# Design review: a minibinder against an Eggerthellaceae helix-turn-helix protein

A loop tyrosine, offering both an aromatic face and a hydroxyl, stood out at the binding site on this target, a DNA-binding helix-turn-helix protein from Eggerthellaceae. The site also held a methionine, a proline, another tyrosine and many polar or charged residues. The starting design, a 77-residue minibinder, met it with its second and third helices.

Target sequence: MAAHDEYYDDRKRLGMRVSRIRQAKGLSQSRFAMMLEMSRPTLNMIESGYDNFKINTLARIARGLGVEIEDLFKD

Starting design: MSSEERLRELKELLKKAIELIESLDQPAFKKEKLKDFVVNILENVESEEDAEENLEVIVKEAGKLGFPEVAELAKSN

In silico complex, binder last:
Amino acid sequence: MAAHDEYYDDRKRLGMRVSRIRQAKGLSQSRFAMMLEMSRPTLNMIESGYDNFKINTLARIARGLGVEIEDLFKD
Amino acid sequence: MSSEERLRELKELLKKAIELIESLDQPAFKKEKLKDFVVNILENVESEEDAEENLEVIVKEAGKLGFPEVAELAKSN
């Protein structure tokens, strides 16, 4: 069994969705990170799928984007 | 050096890191994960401070993933 990050693809898909919605709303990463009171590297890690962030962080992102959590899982 | 010149220099360092990651004999999934993170930084970085903060994270995360060459490159700023 390969020792790799089993859920990386799921997180990458989610992070890309966050990035697309953020960009569609005209928010730079800089401004959005400031709105969420998180560091730029943290937001980069989330949007690239690198970080296994907690569900509460996902809820904060959805609120910051003005969407529901389930909207982050739509293609 | 102006902030604009410094930012350009740091972006070139990020590009070199991406090239280095691609060149290393490491498992493809580790290379993809680290590369995707660095690419995301490069696509979104807006200031010298932003780049420096992200490079510090690259040093830490590259070390954790077993990419000491990348960590050393990121430290060289």

Each mutant was made from and compared with the template, meaning the best design up to that point. All structures and effects described here were predicted by models, and none was checked by experiment.

## R8K

R8K was predicted to be neutral and was not kept. Neither arginine nor lysine made a lasting contact with the target from this position in the binder's first helix.

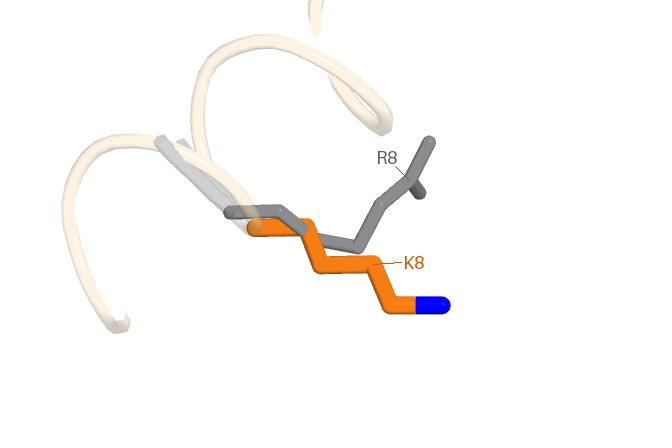
R8K, with the old side chain gray and the new one orange; target residues, blue in the close-ups, were too distant to draw here. In every panel, a dashed line is a polar contact in that particular model; the text goes by what most predictions agree on, which may be fewer bonds.

## N44F

Predicted affinity was far lower with N44F, which was discarded. Binder N44, in the second helix, had rested against target Q29 and made a backbone hydrogen bond with target R40. The mutant could not be placed reliably, perhaps because this polar corner had no room for a large hydrophobic ring.

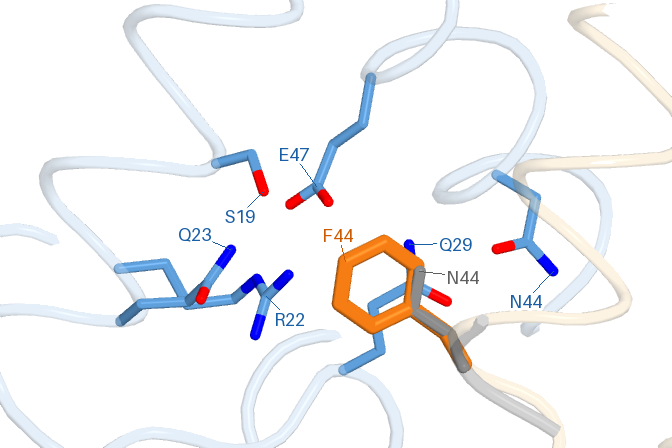
N44F laid onto the template's pose, near target R22, Q29, N44 and E47.

## I41V

I41V raised predicted affinity, and the mutant became the template. Both isoleucine and valine lay against target N44 from the second helix. Losing one carbon may have eased a tight fit, but the unchanged contact did not explain the gain.

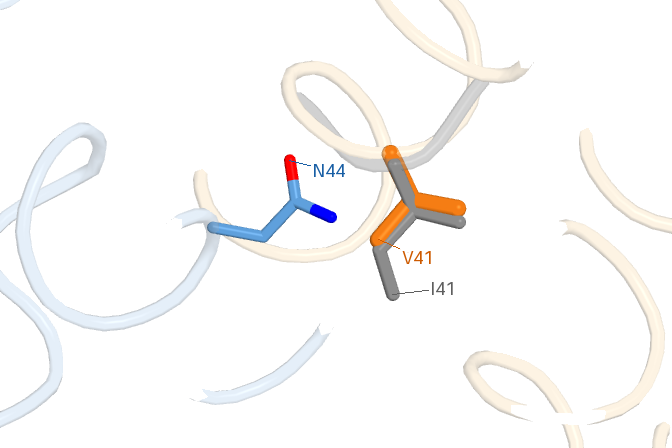
I41V beside target N44.

## L65M

Predicted affinity hardly changed with L65M, so leucine stayed. Both side chains reached from the third helix to target Y50, the loop tyrosine, and apparently offered it comparable hydrophobic surface.

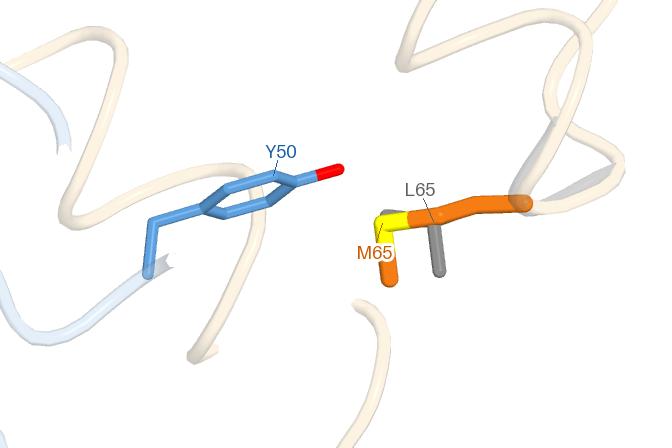
L65M beside target Y50.

## F37D

F37D was predicted to be strongly deleterious and was rejected. Binder F37, in the second helix, had nestled against target N44, M45 and Y50. With aspartate, no dependable binding arrangement emerged. A short, charged side chain probably could not replace the ring's packing and would be costly to bury.

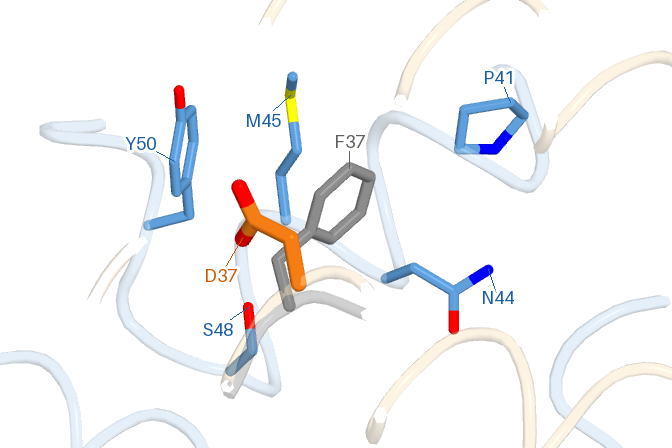
F37D laid onto the template's pose, among target P41, N44, M45, S48 and Y50.

## D50Y

D50Y lowered predicted affinity and was dropped. Binder D50, in the third helix, had lain against target R40. The new tyrosine kept that contact, touched target Q29 and hydrogen-bonded to target Q29 and N44, while binder V41 lost contact with target N44. The added bonds may not have repaid that disturbance or the loss of negative charge beside an arginine.

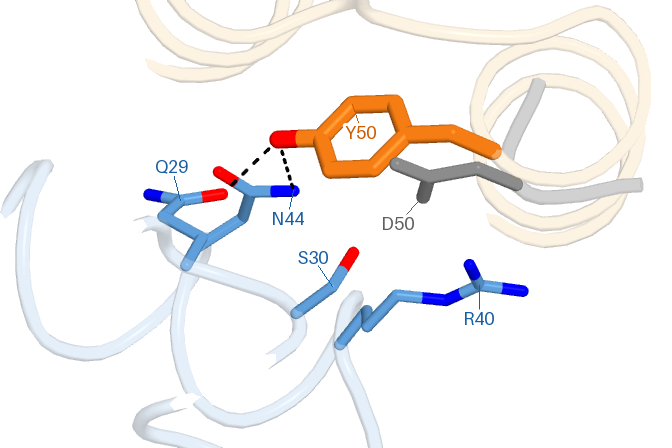
D50Y with target Q29, S30, R40 and N44.

## E46S

The loop mutation E46S was predicted to be deleterious, leaving the template unchanged. Binder E46 had hydrogen-bonded to target S30, whereas serine only grazed target S30 and R40. The bond likely needed more reach or a stronger acceptor than serine supplied.

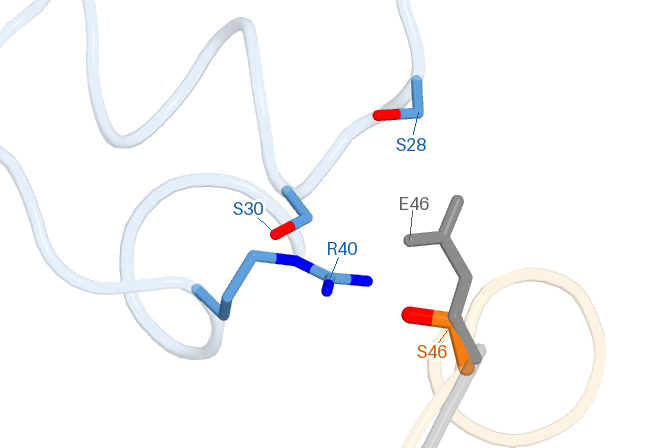
E46S with target S28, S30 and R40.

## V57I

With V57I, predicted affinity was much lower, and valine was retained. Binder V57 had sat against target P41 from the third helix, and the mutant had no convincing placement. So large an effect from one extra carbon suggested a snug fit against the rigid proline ring.

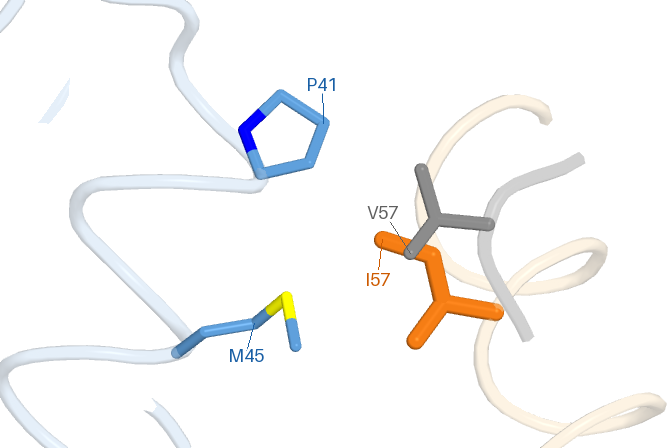
V57I near target P41 and M45.

## F37K

F37K was predicted to be highly deleterious and was set aside. Where phenylalanine had contacted target N44, M45 and Y50, lysine gave no trustworthy complex. With both charges faring badly, the likely requirement was a bulky nonpolar group.

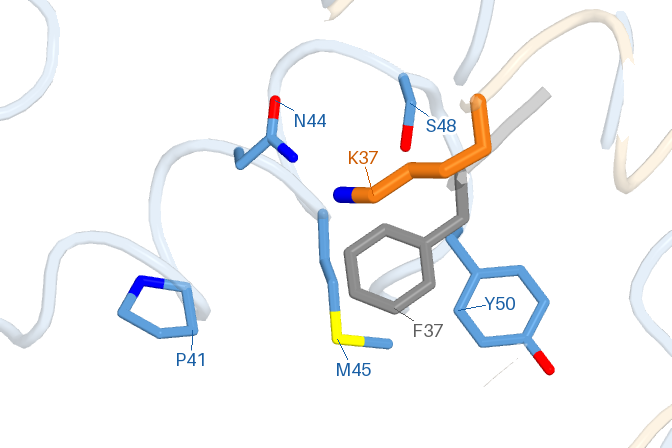
F37K among target P41, N44, M45, S48 and Y50.

## N54M

The N54M mutant had lower predicted affinity and was not pursued. Binder N54, in the third helix, had touched target P41 and hydrogen-bonded to target N44. Methionine touched both but lacked the bond.

Elsewhere, binder E32 gained a salt bridge with target K12, and binder N40 a hydrogen bond to target N44. Binder V41 lost its contact with target N44, and binder E53 its salt bridge with target R40. The missing amide was a plausible cause of the decline, though these shifts clouded the interpretation.

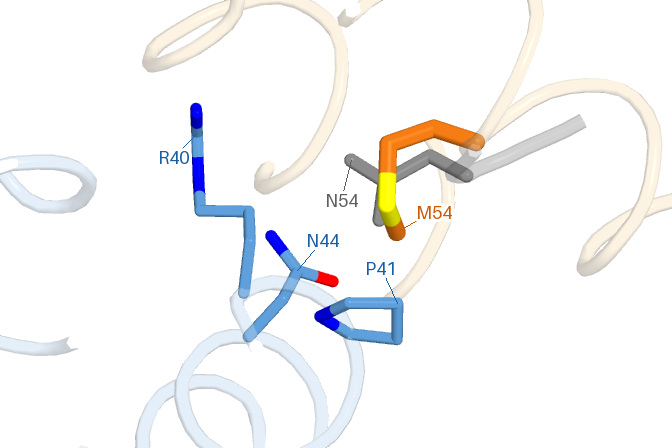
N54M with target R40, P41 and N44.

## D36G

D36G was predicted to be beneficial and joined I41V in the template. Binder D36, in the second helix, had leaned on target Y8, hydrogen-bonded to it and formed a salt bridge with target K12. Glycine merely brushed target Y8 and S48.

The contacts did not account for the gain, and glycine usually destabilizes helices. Possibly the aspartate cost more in crowding or lost hydration than its bonds returned.

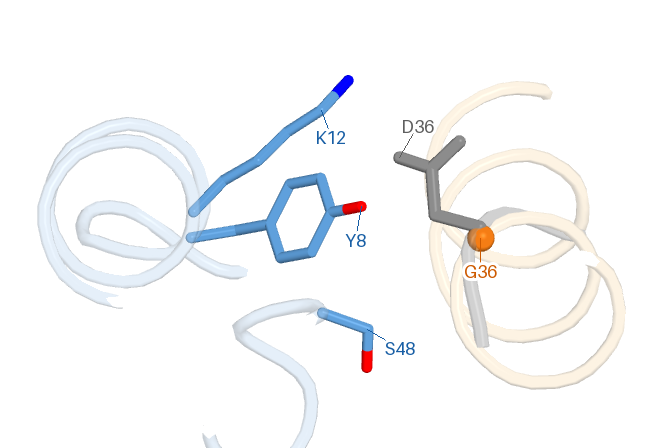
D36G with target Y8, K12 and S48.

## E32N

E32N left predicted affinity about the same and was not adopted. Binder E32, in the second helix, had contacted target Y8 and paired with target K12, but also lay near the negative charge of target D9. Asparagine only skimmed target Y8. Losing an attraction and a repulsion together may have evened out.

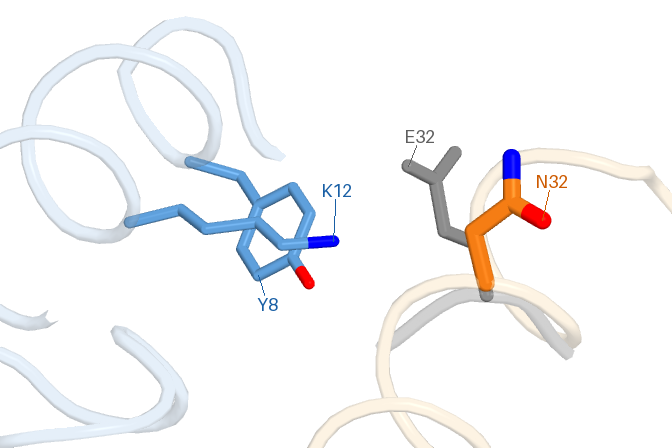
E32N with target Y8 and K12.

## E46D

Predicted affinity was higher with E46D, which entered the template alongside I41V and D36G. Aspartate preserved the loop's hydrogen bond to target S30, which serine had lost. The contact alone did not explain the improvement, but a carboxylate on a shorter chain may give up less freedom on binding.

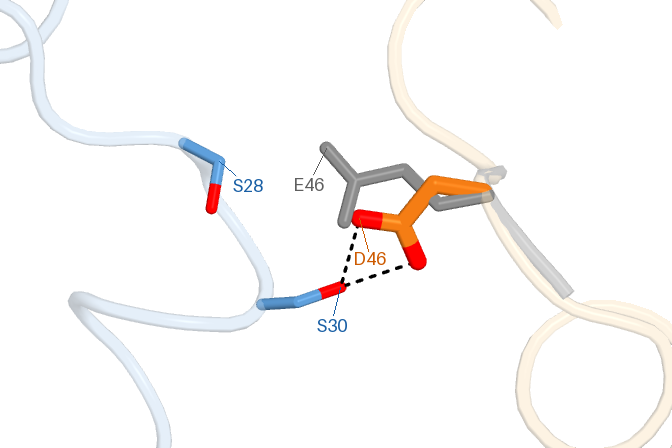
E46D with target S28 and S30.

## N54I

N54I sharply lowered predicted affinity, so asparagine remained. The template's contact with target P41 and hydrogen bond to target N44 gave way to an uncertain placement. Like methionine, isoleucine lacked the amide, and its branching near the backbone may have made it harder still to accommodate.

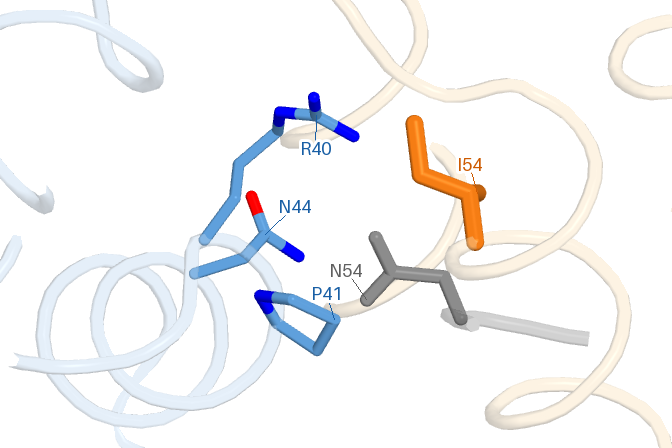
N54I with target R40, P41 and N44.

## D50T

D50T was predicted to be deleterious and was not carried forward. Threonine still touched target R40 but could not form the salt bridge that aspartate made in this template. Together with D50Y, this suggested that charge mattered here beyond simple contact.

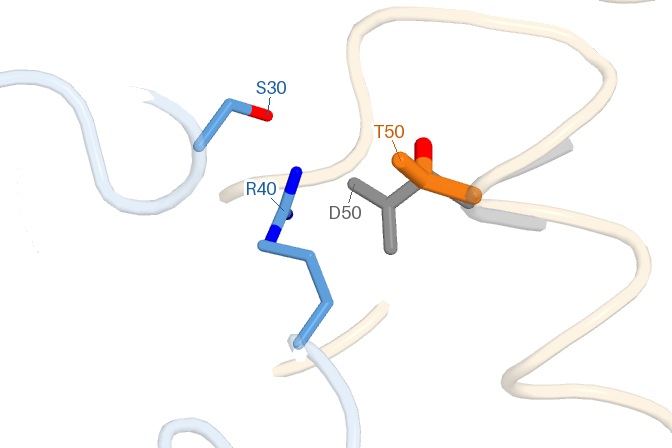
D50T with target S30 and R40.

## E61L

Predicted affinity fell steeply with E61L, and the template stood. Binder E61, in the third helix, had lain against target M45 and Y50 and hydrogen-bonded to that tyrosine. Leucine kept both packing contacts, which pointed to the lost polar interaction as the likely cause.

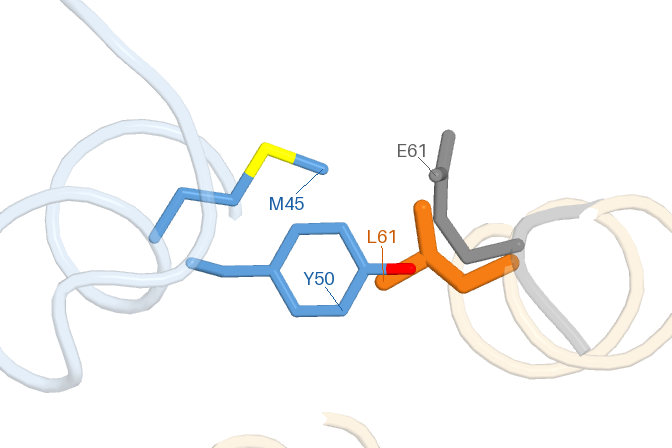
E61L with target M45 and Y50.

## The final design: D36G, I41V and E46D

The best design carried D36G, I41V and E46D. Its predicted affinity was far higher than that of the starting design, and its interface was modelled with confidence.

Final sequence: MSSEERLRELKELLKKAIELIESLDQPAFKKEKLKGFVVNVLENVDSEEDAEENLEVIVKEAGKLGFPEVAELAKSN

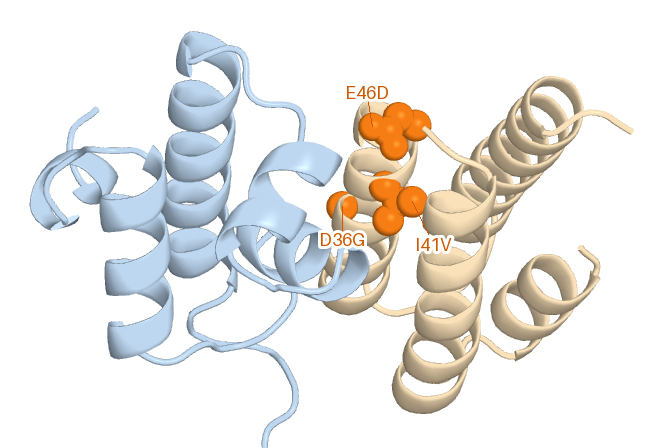
The whole final complex, with the target pale blue, the binder pale orange and the changes D36G, I41V and E46D as orange spheres.

## What the predictions favored

The predictions favored a closely fitted nonpolar core, with binder F37 against target N44, M45 and Y50, binder V57 against target P41, and binder V41 against target N44. Valine outperformed isoleucine at both 41 and 57, while binder position 65 accepted leucine or methionine.

Around that core, they favored specific polar partners: an amide at binder 54 for target N44, glutamate at binder 61 for target Y50, and aspartates at binder 50 and 46 for target R40 and S30, respectively. Not every salt bridge was worth keeping, since neither of those to target K12 appeared essential. Glycine was preferred to aspartate at binder 36, and binder 32 tolerated asparagine.

The changes to avoid, by these predictions, were charge at binder 37, a large ring at 44, extra bulk at 57, loss of the carboxylate at 46 or 50, and hydrophobic replacements for the hydrogen-bonding side chains at 54 and 61.